# Nanobody variants against a ClpS core domain-containing protein

The target is the adaptor protein ClpS core domain-containing protein from unclassified Bacteroidota.

Target sequence: MTEHSNKPKYTESFLFKDKSAQNLILYNDDFNEFDFVVETLMKICEHNQEQAHQCALIAHLKGKSSVKTGSSLYLKPMKDALVDKGLTASIE

Starting nanobody (VHH), numbered sequentially along its chain: QVQLVESGGGLVQAGGSLRLSCAASGFTSSIHVMAWFRRAPGKEREFVAAIFWKTGATFYTDSVKGRFTISRDHAKNTVSLQMNSLRPEDTAVYYCAAITSRGFGGGLSSIDYWGQGTRVTVSA

Co-folded model of the target and the binder:
């Protein structure tokens, strides 16, 4: 493989696709108030008020909700910040 | 003493409209969320729409977005569901529900109060 592969360094980046988009999952809990969860989602996950109410309601009623989608690198700071606020969150 | 009483159900042709109403009475604590659920024959109850009582924020299941509108009237303690562009698959018994708890946990068991339901039939 001499220098015939004169373009792999340029073209290989566009060939890479993230096939494993993951979900940041928020679980309900018995310790936090609903309004605190809504406020925290708006702040950490950049939800507007409608998104935050929707996600909090889903987690409240169904036990969990996806609050963001992306790579684990993108999601980890958000997950860590949610956990830091006392919420239960995971990347799945 | 708490009661939720639905009204406004009936028979309507596809493409038509109905307005459901739910009167809430006997509440001694603040209502947090009012919601509509429905149960089609042979299926489980499914979420349709909700409104947060104080803020007015609304949420809809995807299949009714743009066709149904939930609204509230604080003076009458009522929640309404305007249903437009009705389809045969909207045929169901529609239930009003209320949540008074402000805690984040509890799941579906957190729904404190249910109405008796009102039937909506949409004919082709």
């Amino acid at each position: 493989m001499t220098e015939h592969s004169n373009k792999p360094k340029y073209t290989e980046s566009f060939l890479f696709k993230d096939k494993s988009a993951q979900n940041l999952i928020l679980y309900n809990d018995d310790f936090n108030e609903f309004d605190f969860v809504v406020e925290t989602l708006m702040k950490i996950c950049e939800h507007n008020q409608e998104q935050a109410h929707q996600c909090a309601l889903i987690a409240h009623l169904k036990g969990k909700s996806s609050v963001k989608t992306g790579s684990s690198l993108y999601l980890k700071p958000m997950k860590d910040a949610l956990v830091d606020k006392g919420l239960t969150a995971s990347i799945e | 003493q708490v009661q939720l009483v639905e009204s406004g159900g009936g028979l309507v042709q596809a493409g038509g409209s109905l307005r459901l109403s739910c009167a809430a009475s006997g509440f001694t604590s603040s209502i947090h969320v009012m919601a509509w659920f429905r149960r089609a024959p042979g299926k489980e109850r499914e979420f349709v729409a909700a409104i947060f009582w104080k803020t007015g924020a609304t949420f809809y299941t995807d299949s009714v977005k743009g066709r149904f509108t939930i609204s509230r009237d604080h003076a009458k303690n009522t929640v309404s569901l305007q249903m437009n562009s009705l389809r045969p698959e909207d045929t169901a018994v529609y239930y009003c529900a209320a949540i008074t708890s402000r805690g984040f946990g509890g799941g579906l068991s957190s729904i404190d109060y249910w109405g008796q339901g009102t039937r909506v039939t949409v004919s082709a």

Every structure and outcome described here is computed rather than measured.

## 1. Arg102Tyr

Tyrosine replaces the binder's Arg102 in CDR3. The starting design has no reliable placement on the target, so its residues have no assignable contacts. The substitution is expected to reduce affinity. The variant's placement is also uncertain, leaving the cost of trading a positive charge for an aromatic ring unexplained.

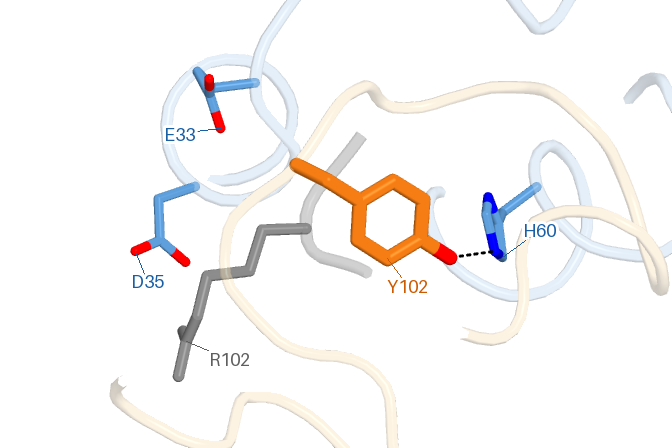
Arg102Tyr with target Glu33, Asp35 and His60, showing the old side chain in gray, the new one in orange and target residues in blue. Throughout, dashed lines are the polar contacts of just the one model drawn; some don't hold up in repeat predictions, and the text doesn't count them.

## 2. Phe104His

The binder's Phe104, also in CDR3, becomes a smaller, more polar histidine. By the model, this variant is less likely to bind than the start. No dependable pose emerges, though the result may reflect a need for a hydrophobic ring.

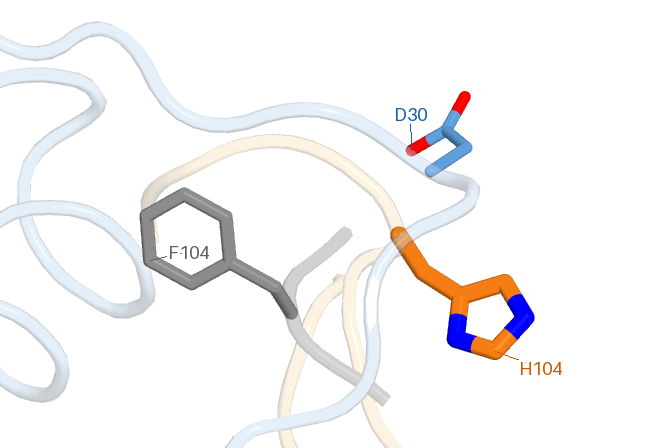
Phe104His with target Asp30, the old binder superimposed on the new pose.

## 3. Phe104Ile

The same phenylalanine becomes isoleucine, which is hydrophobic but branched. This is expected to reduce affinity. The complex remains unresolved, but the result suggests that hydrophobicity alone is not enough here.

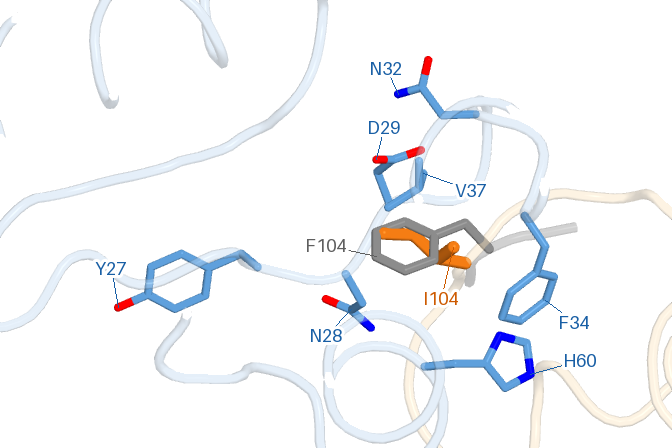
Phe104Ile with target residues including Asn28, Phe34, Val37 and His60.

## 4. Phe52Ser

In CDR2, the binder's Phe52 gives way to a small, polar serine. The model makes this variant less likely to bind. Lost nonpolar surface is a possible cause, with no trustworthy pose to confirm it.

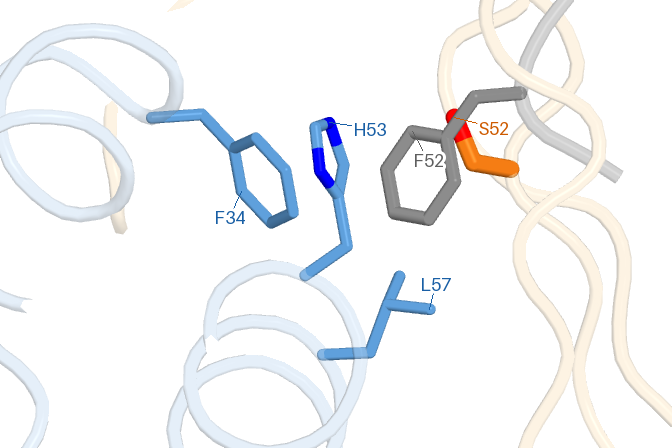
Phe52Ser with target Phe34, His53 and Leu57.

## 5. Gly107Glu

Glutamate replaces the binder's Gly107, adding bulk and negative charge to CDR3. Affinity is expected to fall. Neither version settles convincingly on the target, so contacts offer no explanation.

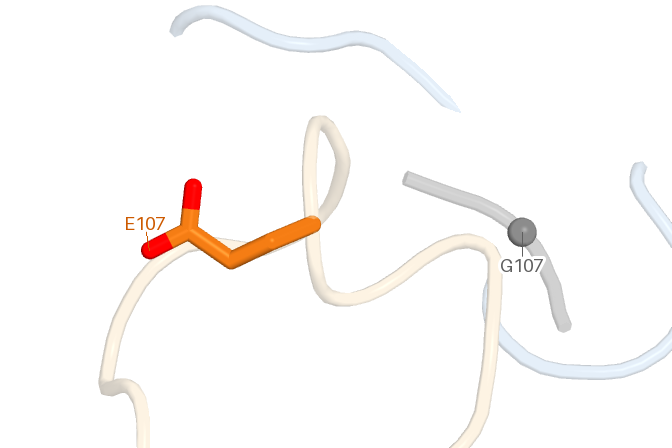
Gly107Glu, the old binder superimposed on the new pose, with no target residue near enough to draw.

## 6. Ala57Asn

The binder's Ala57 in CDR2 becomes a larger, polar asparagine. Predicted affinity is essentially unchanged. The binding geometry is still undefined, and the starting design remains the running best.

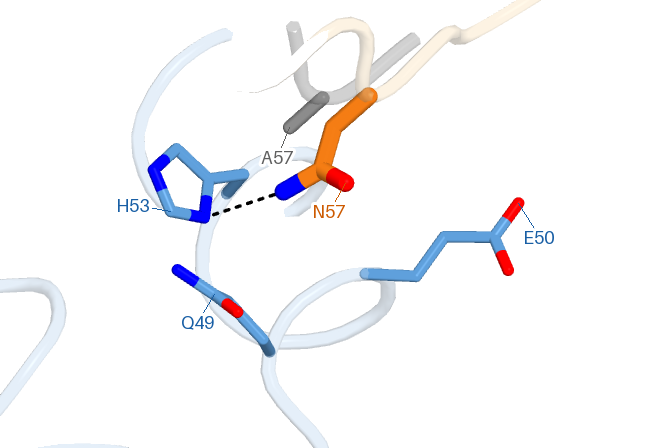
Ala57Asn with target Gln49, Glu50 and His53.

## 7. Val33Ile/Phe52Leu

The binder's Val33 in CDR1 grows to isoleucine, and its Phe52 in CDR2 shrinks to leucine. Neither has assignable contacts beforehand. Together they are expected to enhance affinity greatly, and this variant becomes the running best.

The nanobody now has a well-defined pose. Its Ile33 rests against target Leu57, while its Leu52 meets target Phe34, His53 and Leu57, all in helices. The two aliphatic side chains plausibly fit this largely nonpolar patch better than the original pair, but neither can be credited alone.

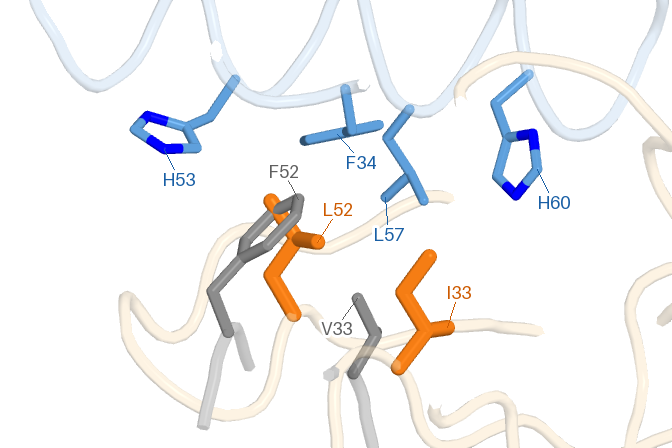
Val33Ile/Phe52Leu with target Phe34, His53, Leu57 and His60.

## 8. Leu108Tyr

Tyrosine replaces the binder's Leu108, a CDR3 residue lying against target Leu61. By the model, the variant is less likely to bind than the running best, so leucine stays. Tyrosine keeps the Leu61 contact, and binder Ser110 gains a hydrogen bond to target His60. These contacts do not explain the decline.

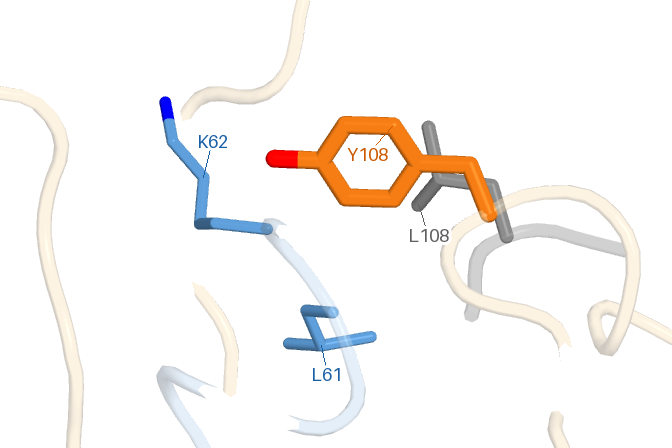
Leu108Tyr with target Leu61 and Lys62.

## 9. Phe59Met

The binder's Phe59 in CDR2, which touches target Leu57, Ile58 and Lys62, becomes methionine. The substitution is expected to enhance affinity and is carried forward. Met59 keeps those partners and also reaches target Leu61. Its flexible, nonpolar chain probably follows the helix surface more closely than a rigid ring can.

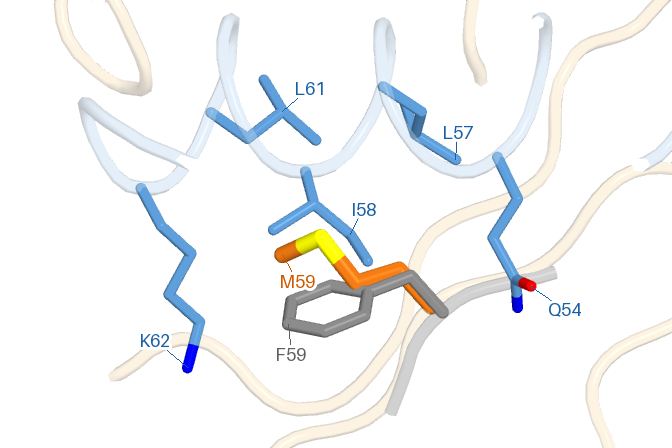
Phe59Met with target Gln54, Leu57, Ile58, Leu61 and Lys62.

## 10. Gly105Tyr

Tyrosine replaces the binder's Gly105 in CDR3, whose backbone hydrogen bonds to the backbone of target Asp29 and to target His60. The variant is far less likely to bind, by the model, and is set aside. It no longer has a reliable pose. A bulky side chain probably blocks the close approach, or the loop shape, that glycine allows.

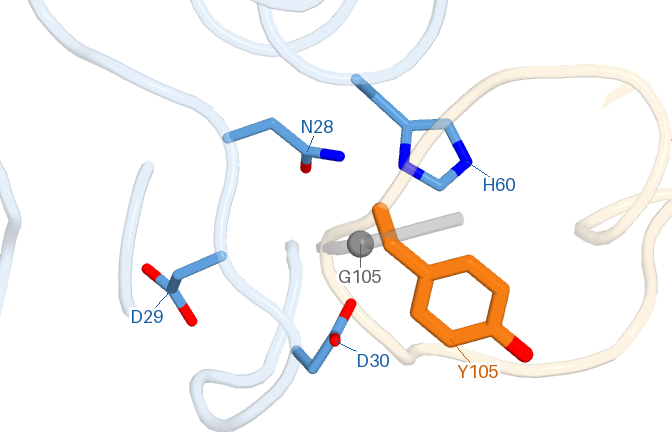
Gly105Tyr with target Asn28, Asp29, Asp30 and His60.

## 11. Phe104Val

The binder's Phe104 becomes valine. In the running best, this phenylalanine sits among target Leu26, Asn28, Phe34, Val37, Ala56, Ala59 and His60. Its backbone hydrogen bonds to the backbone of target Asn32 and to His60.

The substitution is expected to reduce affinity sharply and is not kept. The model can no longer place the nanobody with confidence. Valine is probably too short to fill the pocket. Together with the histidine and isoleucine results, this suggests a need for a large, nonpolar ring.

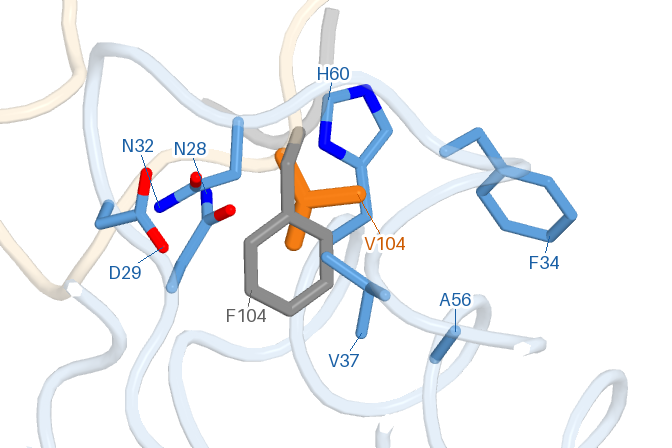
Phe104Val with target residues including Asn32, Phe34, Val37, Ala56 and His60.

## 12. Leu108Tyr

The binder's Leu108, still touching target Leu61, becomes tyrosine in a design that now carries Met59. Here the substitution is expected to enhance affinity, and it joins the running best.

Tyr108 again contacts Leu61, so its partner does not explain the reversal from trial 8. The two backgrounds differ only at binder position 59. Since Met59 also reaches Leu61, it may change how tyrosine fits, although variation between predictions cannot be excluded.

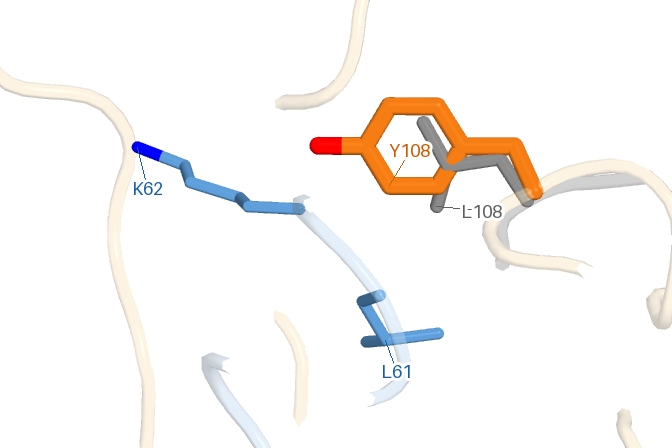
Leu108Tyr beside target Leu61 and Lys62.

## 13. Met59Tyr

Tyrosine replaces the binder's Met59, which lies across target Leu57, Ile58, Leu61 and Lys62. Binding is much less likely, by the model, and methionine is retained.

Tyr59 loses Leu61 but keeps the other partners. Elsewhere, binder Phe47, Ala50 and Tyr108 gain contacts with target Leu61, Leu57 and Lys62, respectively, without rescuing the variant. Both aromatic residues tried at position 59 miss Leu61, which suggests that a ring suits this surface less well than a flexible chain.

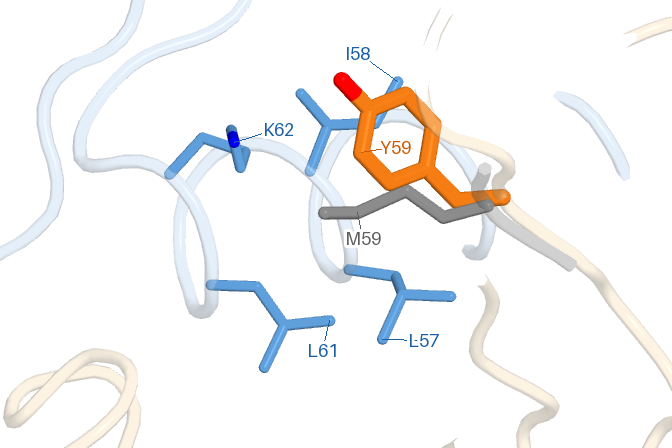
Met59Tyr with target Leu57, Ile58, Leu61 and Lys62.

## 14. Gly107Ser

The binder's Gly107, which shares a backbone-to-backbone hydrogen bond with target His60, becomes serine. A large reduction in affinity is expected, so glycine stays. Ser107 loses that bond and only grazes target His60 and Leu61, while binder Phe47 picks up a contact with Leu61. As glutamate also fares poorly here, the loop may need glycine's small size or backbone freedom.

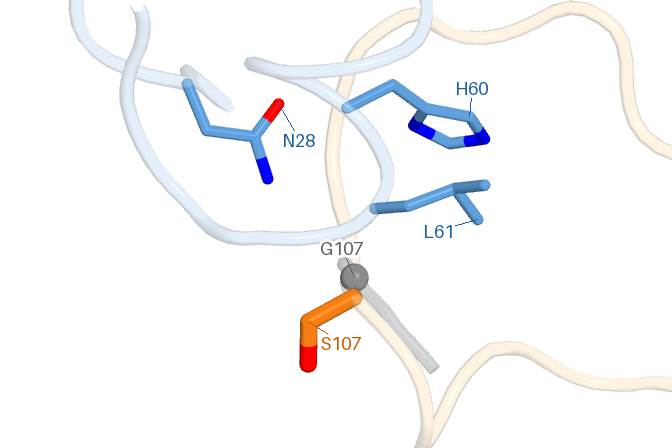
Gly107Ser with target Asn28, His60 and Leu61.

## 15. Phe104Val

Valine replaces the binder's Phe104, now with Tyr108 present. The phenylalanine has the same pocket contacts and backbone hydrogen bonds as in trial 11. The model finds the variant far less likely to bind, and the running best is unchanged. The pose again becomes uncertain, supporting the inference that this ring anchors CDR3 in both backgrounds.

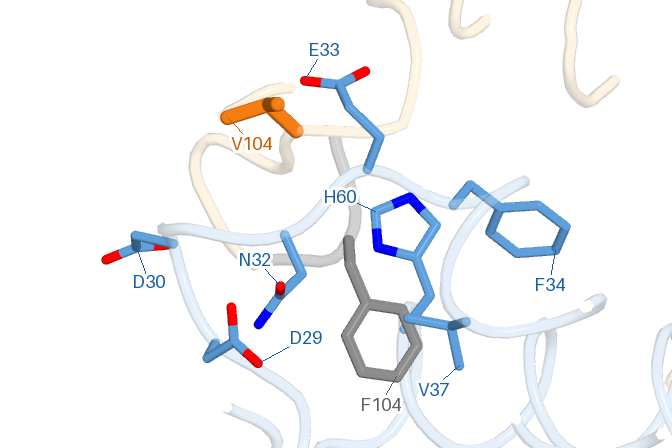
Phe104Val superimposed on the earlier design's pose, with target residues including Asn32, Phe34, Val37 and His60.

## 16. Gly103Ala

Alanine replaces the binder's Gly103, a CDR3 residue that lightly brushes target Asn32, Glu33, Phe34 and His60. This is expected to reduce affinity and is not carried forward. Alanine makes the same faint contacts, so they do not account for the loss. Its methyl group may restrict the backbone next to binder Phe104.

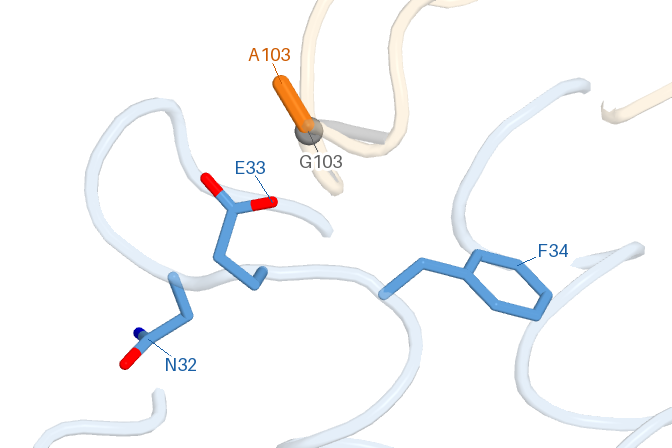
Gly103Ala with target Asn32, Glu33 and Phe34.

## 17. Thr55Ala

The binder's Thr55 in CDR2, which rests against target His53, is shortened to alanine. By the model, the variant is more likely to bind, and it becomes the running best. Ala55 keeps the His53 contact, and binder Ala57 now touches target Gln54. The smaller side chain may let CDR2 settle closer to the helix.

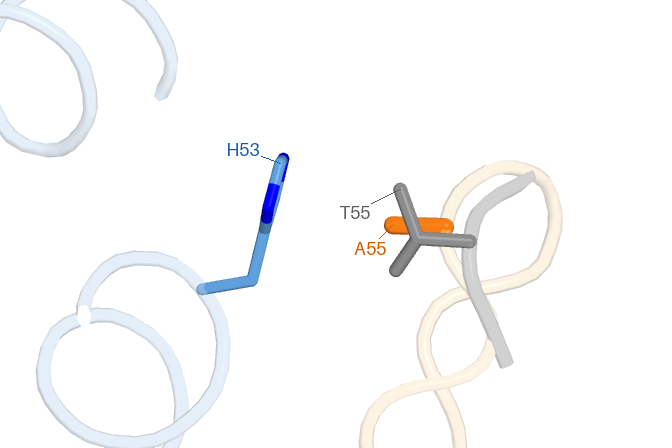
Thr55Ala with target His53.

## The best design and what the target favors

The best design overall carries Val33Ile/Phe52Leu/Thr55Ala/Phe59Met/Leu108Tyr. It has a confidently predicted interface and is far more likely to bind than the start, by the model.

Its sequence: QVQLVESGGGLVQAGGSLRLSCAASGFTSSIHIMAWFRRAPGKEREFVAAILWKAGATMYTDSVKGRFTISRDHAKNTVSLQMNSLRPEDTAVYYCAAITSRGFGGGYSSIDYWGQGTRVTVSA

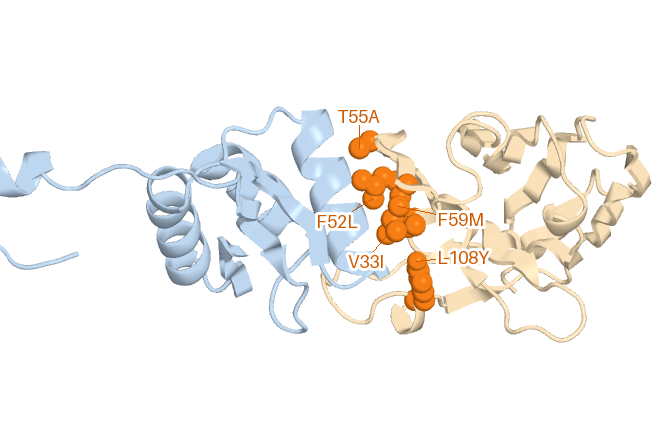
The whole final complex, with the target in pale blue, the binder in pale orange and side chains that differ from the start as orange spheres.

The predictions favor a CDR3 anchored by phenylalanine at binder position 104, in the pocket lined by target Phe34, Val37, Ala56, His60 and their neighbors. They favor glycine at binder positions 103, 105 and 107, the latter two making backbone hydrogen bonds to the target. Arginine is preferred to tyrosine at binder position 102, where it forms a salt bridge with target Asp35 and a backbone hydrogen bond with target Phe34.

Along the target helix from His53 to Lys62, the predictions favor nonpolar, nonaromatic binder side chains: Ile33 and Leu52 as a pair, flexible Met59 and small Ala55. Binder His32 adds a contact with target Phe34, and the backbone of binder Thr58 hydrogen bonds to target Gln54. Tyrosine at binder position 108 is favored only in the design that also has Met59.

The predictions disfavor smaller or more polar replacements for Phe104, side chains at those CDR3 glycines, serine at position 52 and an aromatic ring at position 59.